Nanobody substitutions at a phosphoglucomutase surface

The starting design is a 116-residue nanobody that sits across several strands and the adjoining loops of its target, a phosphoglucomutase from Eubacteriales (possibly a single domain of it).

Target sequence: MFVEKLNKKPSGVYIIEEEKDIVNGIWEGFLDHDNVNHQSISIYTEPKFTGEKVDNYFISTPSETPWKTHLKVFSKSEKIYIVYETTGDQVEAEDINSINQRFDDYRENGVIDGGYFIRDGDM

Starting design: QVQLQESGGGLVQAGGSLRLSCAASGNTSSIFIMGWYRQAPGKEREFVAGILSTLTNYADSVKGRFTISRDNAKNTVYLQMNSLKPEDTAVYYCAATLRGDPGQYWGQGTQVTVSS

Folding the sequences together gives this model.
């Protein structure tokens, strides 16, 4: 499923919560959105900042994509809920290429519909 | 670092109301999330209510009876507790999560006792 990108806000922030599954005491991965305020990251064992606070985690940022945020979280809970602030997502070349690919797919498989698409068996 | 001071606890009959206050001092500009927890004798501390900006959340056992609110000018968070039940008897703690700090800060607690 495509995760919808967040438009950059000129002022203010989005507040995001992501549910993650702990497997063998660990969840490791990237947050869904970019430009996360690392100081706003707060992790809980129940949704909407309830349950127990999880404080055993590490934050990192890839040098080549500094707008992305990676976490490694340790918890005995089956699920965790990561709350954070973001100003919105970075537009990347792959986002544009993905749009073009979907247009190409539509043109090849559906754009002919209703026009003069020649179906097998038309005589 | 922040210091949290609760007040407003006491003895009240079932069906009554109390309003708890939590005044924050110190590095209050770093406060991100504030909330209330409670601990009854012999039980683990449990979440009651929390506030993040304008977002609020409540434990199921208090929804519709308790209201959390925040006065940013006074750096104070309130818990309005209505329709109190004996099961609400506990020490109530204020908690704060600061930006950039993975832990939580706690007040000393205030006793709430609801008599039947």
């Amino acid at each position: 499923m495509f995760v919808e990108k967040l438009n950059k806000k000129p002022s203010g922030v989005y507040i995001i919560e992501e549910e993650k599954d702990i497997v063998n005491g660990i969840w490791e991965g990237f947050l869904d959105h970019d430009n996360v305020n690392h100081q706003s990251i707060s992790i809980y064992t129940e949704p909407k900042f309830t349950g127990e606070k999880v404080d055993n985690y590490f934050i990192s940022t890839p040098s080549e994509t500094p707008w992305k945020t990676h976490l490694k979280v340790f918890s005995k809970s089956e699920k965790i809920y990561i709350v954070y602030e973001t100003t919105g997502d970075q537009v990347e070349a792959e986002d544009i290429n993905s749009i073009n690919q979907r247009f190409d797919d539509y043109r090849e498989n559906g754009v002919i519909d209703g026009g003069y698409f020649i179906r097998d068996g038309d005589m | 670092q922040v210091q949290l001071q609760e007040s407003g606890g006491g003895l009240v009959q079932a069906g009554g109301s109390l309003r708890l206050s939590c005044a924050a001092s110190g590095n209050t500009s770093s406060i991100f999330i504030m909330g209330w927890y409670r601990q009854a004798p012999g039980k683990e501390r449990e979440f009651v209510a929390g506030i993040l900006s304008t977002l609020t959340n409540y434990a199921d056992s208090v929804k519709g009876r308790f209201t959390i609110s925040r006065d940013n000018a006074k750096n104070t968070v309130y818990l309005q507790m209505n329709s109190l039940k004996p099961e609400d008897t506990a020490v109530y703690y204020c908690a704060a999560t600061l930006r950039g700090d993975p832990g939580q800060y706690w007040g000393q607690g205030t006793q709430v006792t609801v008599s039947s």

Every structure here is a prediction, and every binding outcome is computed from those structures rather than measured. Residues are numbered sequentially along each chain, without an antibody scheme.

All three binding loops (CDRs) take part. Binder I33, L52 and L55 gather around target F49, with target I15 and Y44 on the flanks. Binder F32 lies against target S40, S42 and E85, while CDR3 reaches target Q39, Y44, K53, D55, Y57 and E85. Each mutant is built on and compared with the baseline, the best design so far.

1. What does L to M at position 52, in CDR2, do? Result: It is predicted to weaken binding greatly. Binder L52 rests on target I15 and F49, whereas the mutant has no reliable pose. Methionine is also hydrophobic, so leucine's branched shape probably matters. The baseline stays.

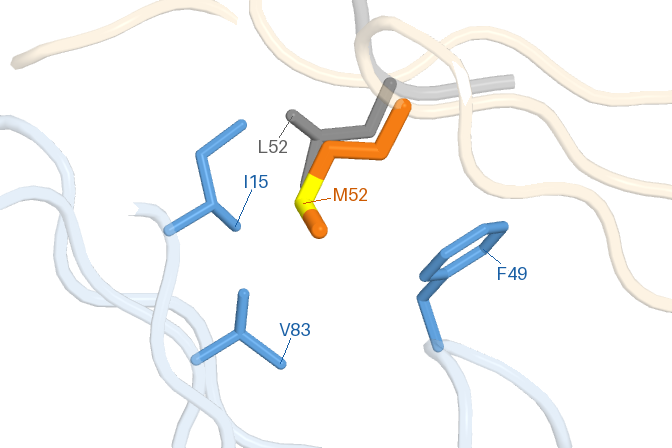
L to M at position 52, with the old side chain gray, the new one orange, and target I15, F49 and V83 blue. Throughout, dashed lines are the polar contacts of just the one model drawn; the text follows the consensus of the predictions, so the two can differ.

2. What comes of combining I to A at position 33, G to N at position 103 and Q to M at position 104? Result: The mutant badly underperforms in silico and is dropped. It cannot be placed with confidence. Alanine may leave a gap where I33, in CDR1, meets target Y44 and F49, but the two substitutions at the fringe of CDR3's contact could contribute.

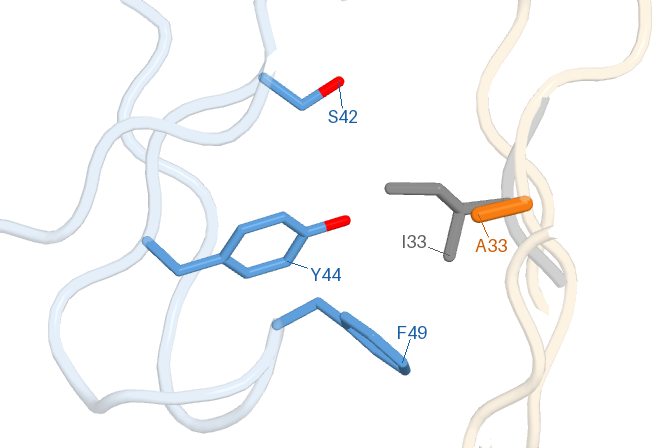
I to A at position 33, overlaid on the baseline pose, with target S42, Y44 and F49.

3. How does F to Y at position 32, in CDR1, fare? Result: It is predicted to be harmless, but is not kept. The ring still lies on target S40 and E85, trading contact with S42 for a hydrogen bond to the S40 backbone. Gain and loss seem to cancel.

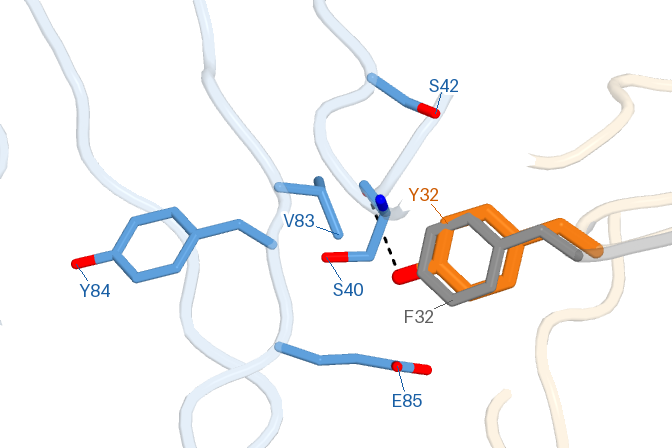
F to Y at position 32, beside target S40, S42 and E85.

4. What about G to A at position 50, in CDR2? Result: Predicted binding is about the same, so glycine stays. The added methyl group rests on target F49, which glycine only grazes. Elsewhere, binder D101 gains a backbone hydrogen bond to target K53, and binder N57 loses contact with target T50.

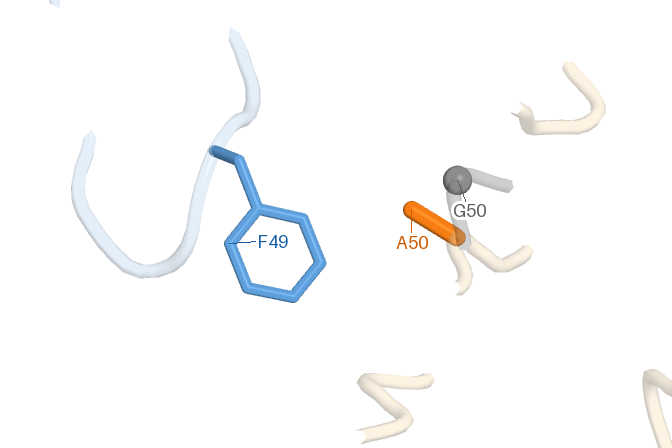
G to A at position 50, beside target F49.

5. Does G to I at position 100, in CDR3, matter? Result: The substitution is predicted to be harmful and is dropped. Binder G100 forms a backbone-to-backbone hydrogen bond with target Q39, while the mutant's placement is uncertain. A bulky, branched residue may restrict a loop shape that glycine allows.

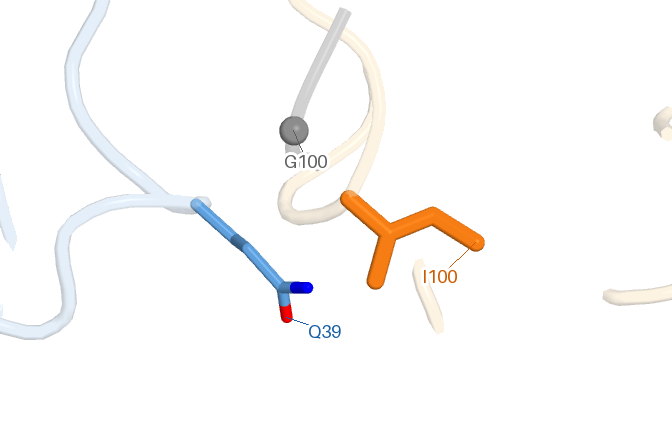
G to I at position 100, near target Q39.

6. What follows from L to Y at position 55, in CDR2? Result: The mutant roughly matches the baseline in silico and is not kept. Tyrosine retains leucine's contact with target I15 but loses F49, and binder N57 leaves target T50. Neither lost contact appears essential.

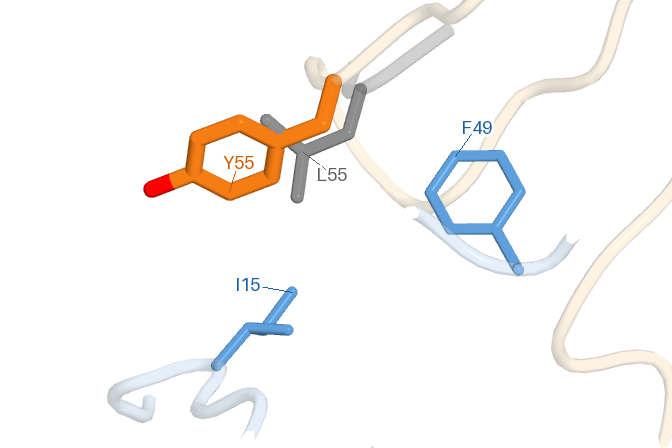
L to Y at position 55, with target I15 and F49.

7. How does I to T at position 51, in CDR2, compare? Result: It is predicted to be harmless, and the baseline stands. Both residues merely brush target F49, which may explain why a smaller, polar side chain makes little difference.

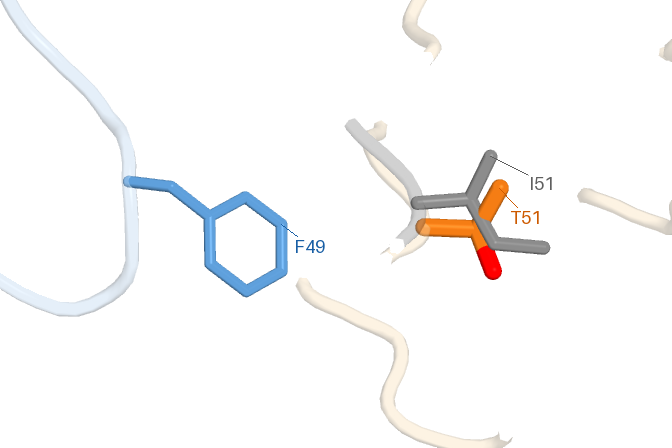
I to T at position 51, near target F49.

8. What happens with G to H at position 50? Result: Predicted binding weakens sharply, so glycine stays. The baseline has only a glancing contact with target F49 here, and the mutant finds no dependable pose. Since alanine is tolerated, there is probably room for a methyl group but not a ring.

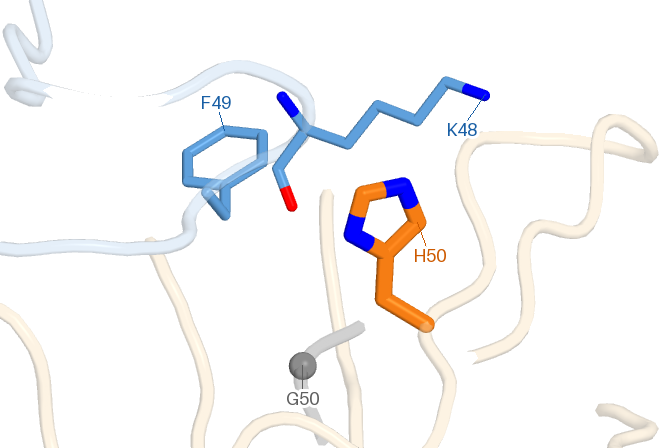
G to H at position 50, with target K48 and F49.

9. What do I to E at position 33, T to I at position 56 and Q to M at position 104 do together? Result: They are predicted to be very harmful and are discarded. No trustworthy pose emerges. Burying a charge against target Y44 and F49 is a plausible cause, as binder T56 and Q104 hardly reach the target, but the effects are not separated.

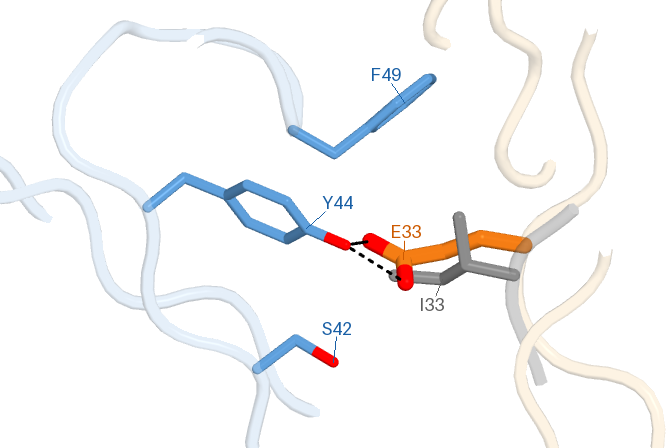
I to E at position 33, with target S42, Y44 and F49.

10. How about G to I at position 50, I to F at position 51 and R to D at position 99? Result: This mutant underperforms by a wide margin in silico and is dropped. Its pose is unresolved. Isoleucine may crowd target F49, and aspartate may repel target E85, the salt-bridge partner of binder R99. No single substitution can be blamed.

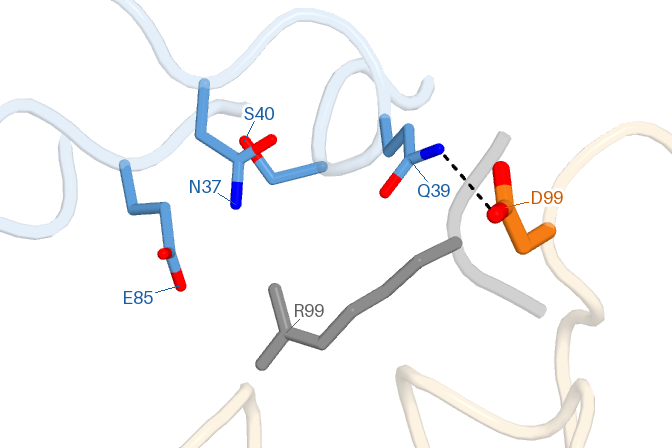
R to D at position 99, near target Q39, S40 and E85.

11. What is the effect of L to Y at position 52? Result: It is predicted to weaken binding severely, and leucine stays. Its packing on target I15 and F49 gives way to an uncertain pose. With methionine also disfavored, this spot appears selective for size and shape.

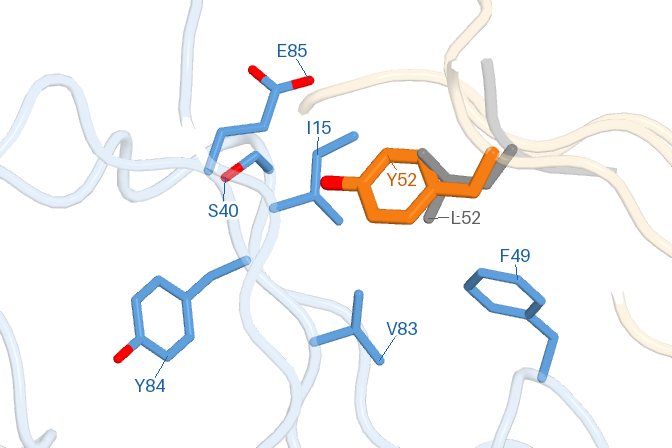
L to Y at position 52, with target I15, F49, V83 and E85.

12. How do I to A at position 33, R to Y at position 99 and Q to M at position 104 fare? Result: The set is predicted to be very harmful and is left behind. It removes the side chains that cover target Y44 and F49 and pair with E85, and no convincing complex forms. Sharing A33 and M104 with mutant 2, it leaves the cause open.

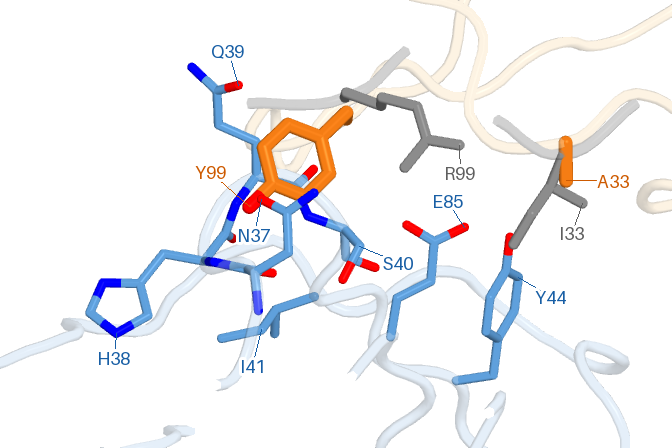
R to Y at position 99 and I to A at position 33, overlaid on the baseline pose, with target Q39, S40, Y44 and E85.

13. What does R to K at position 99, in CDR3, change? Result: Predicted binding hardly moves, and the baseline stays. Lysine, also long and positive, reproduces arginine's packing on target Q39 and its salt bridge with E85.

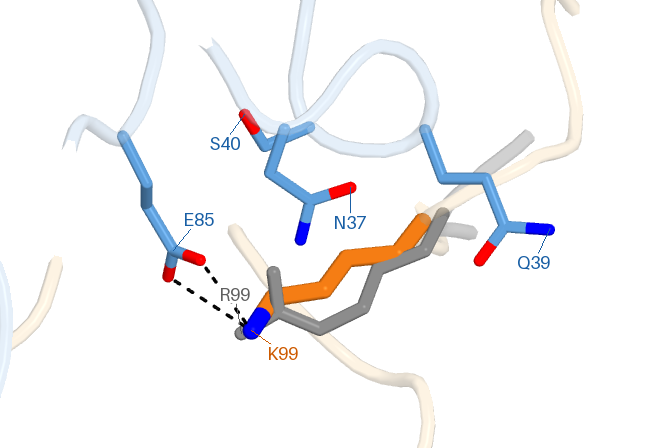
R to K at position 99, near target Q39, S40 and E85.

14. What happens with S to R at position 53, in CDR2? Result: It is predicted to strengthen binding, and the mutant becomes the baseline. Serine scarcely reaches target I15, whereas arginine lies against it and forms a salt bridge with target E85. Length and charge together probably explain the gain. Binder Y37 also gains a hydrogen bond to the target G51 backbone, while binder L55 and N57 lose target F49 and T50, respectively.

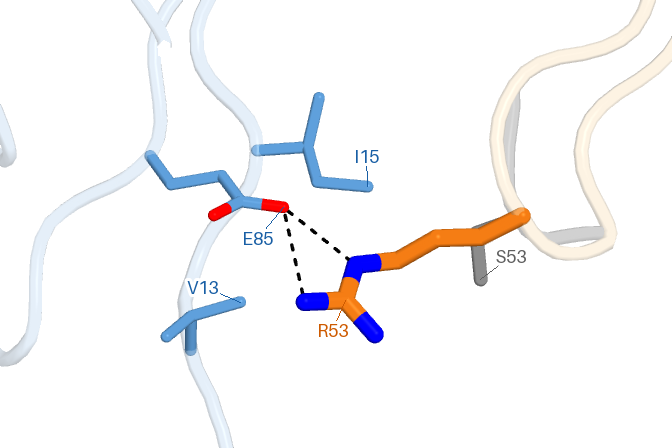
S to R at position 53, with target V13, I15 and E85.

15. What comes of T to D at position 97, L to V at position 98 and Q to M at position 104, all in CDR3? Result: The mutant outperforms the baseline in silico, and all three carry forward. D97 keeps threonine's hydrogen bond to target Y44 and contact with K53, adding a hydrogen bond to S42 and a salt bridge with K53. Binder V98 makes no lasting contact, and M104 rests on target K53 as glutamine does. Binder F32 gains target S42 and V83, while binder Y37 and P102 lose hydrogen bonds. Aspartate's new bonds may help, but its share is not isolated.

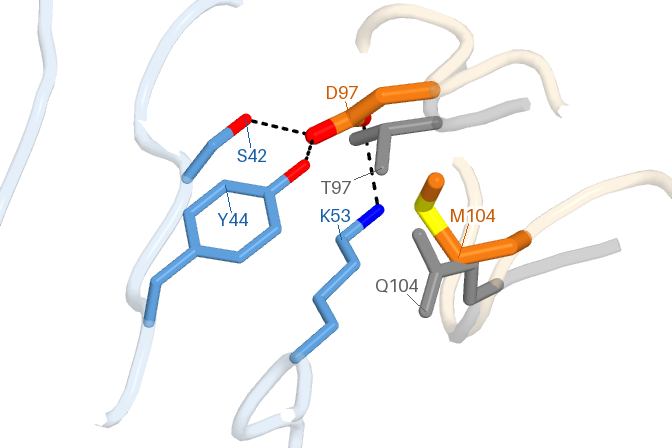
T to D at position 97 and Q to M at position 104, with target S42, Y44 and K53.

16. How does I to K at position 33 compare? Result: It is predicted to be very harmful, so isoleucine stays. Lysine still meets target Y44 and F49 and even hydrogen-bonds to the F49 backbone. However, binder F32 loses target V83 and E85, and binder L52 loses target I15. A charge in this hydrophobic patch probably costs more than the new bond returns.

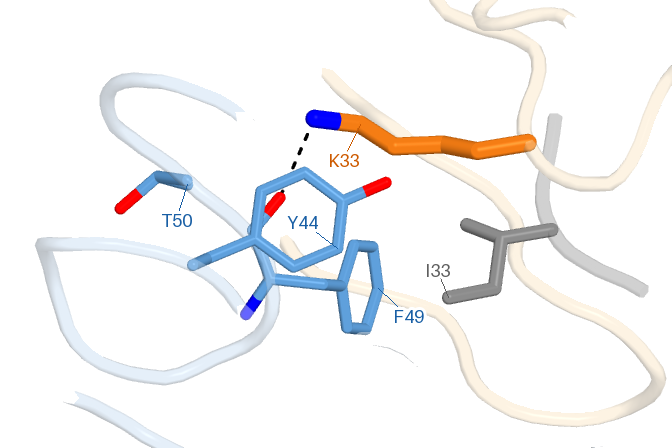
I to K at position 33, with target Y44, F49 and T50.

17. What about D to Y at position 97, R to L at position 99 and G to E at position 100? Result: Predicted binding is much weaker, and the baseline holds. The mutant cannot be reliably positioned. Losing aspartate's bonds to target S42, Y44 and K53 could matter, as could losing glycine's flexibility near target Q39, but the three substitutions cannot be untangled.

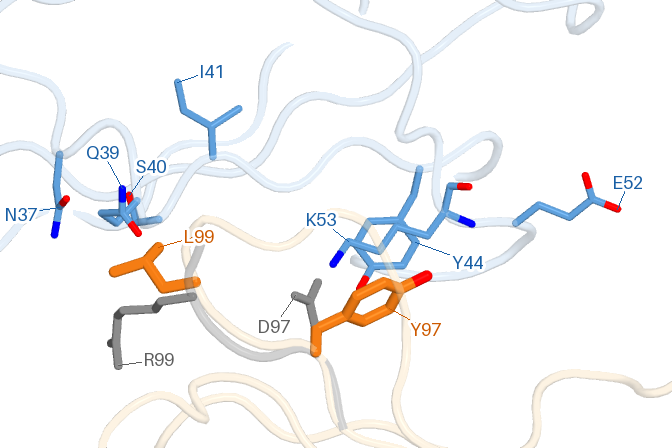
D to Y at position 97 and R to L at position 99, overlaid on the baseline pose, with target Q39, S40, Y44 and K53.

18. What does D to S at position 97 do? Result: The mutant underperforms in silico, so aspartate stays. Serine hydrogen-bonds to target Y44 and K53 but lacks the salt bridge and the bond to S42. Binder G103 also loses a backbone hydrogen bond to target D55. This suggests that the carboxylate itself is valuable.

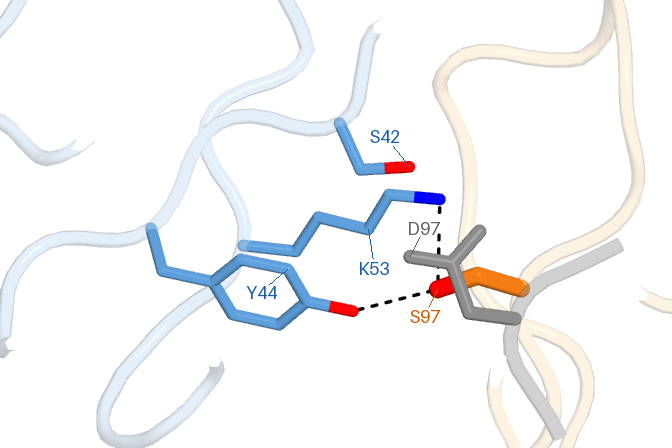
D to S at position 97, with target S42, Y44 and K53.

19. How does R to P at position 99 fare? Result: It is predicted to be very helpful and enters the baseline. Proline gives up the salt bridge with target E85, keeps contact with Q39 and adds S40. Binder V98 gains a backbone hydrogen bond to target K53, and binder R53 reaches target V13. Binder G100 loses its bond to target Q39, and binder P102 leaves target D55. Proline may stiffen CDR3 in a fitting shape while R53 continues to pair with target E85.

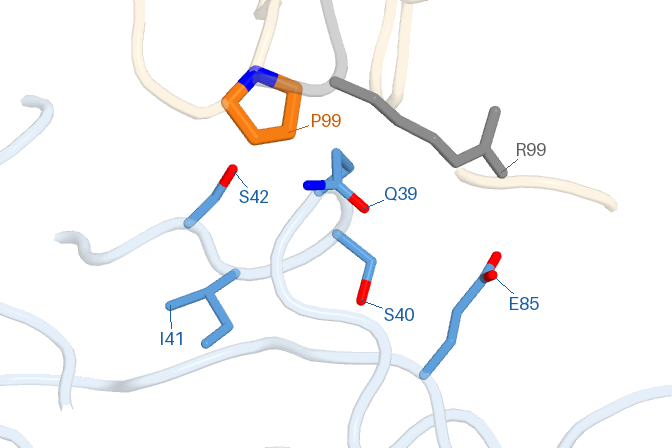
R to P at position 99, with target Q39, S40 and E85.

The best design overall is mutant 19, which carries R53, D97, V98, P99 and M104 and far outperforms the starting design in silico.

Final design: QVQLQESGGGLVQAGGSLRLSCAASGNTSSIFIMGWYRQAPGKEREFVAGILRTLTNYADSVKGRFTISRDNAKNTVYLQMNSLKPEDTAVYYCAADVPGDPGMYWGQGTQVTVSS

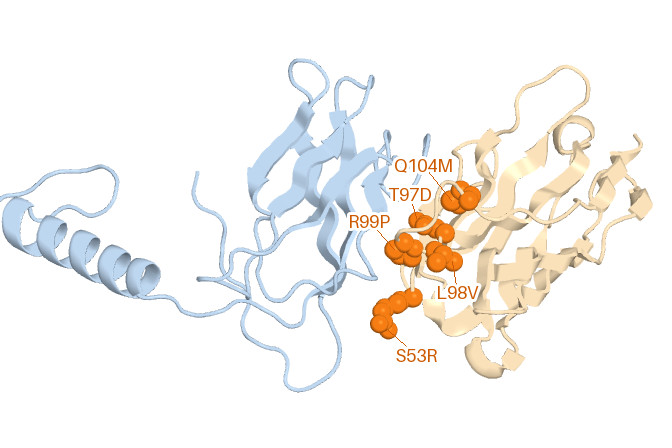
The final complex, with the target pale blue, the binder pale orange and the side chains that differ from the start as orange spheres.

The predictions favor a binder that covers target I15, Y44 and F49 with closely fitting hydrophobic side chains, especially I33 and L52, and lays an aromatic ring at position 32 over target S40 and E85. Around that core, they favor arginine at 53 facing target E85, aspartate at 97 among target S42, Y44 and K53, and proline at 99 against target Q39 and S40.

Alanine at 50, threonine at 51 and tyrosine at 55 appear tolerated. The predictions argue against a charge at 33, methionine or tyrosine at 52, bulk at 50 or 100, and losing the negative charge at 97.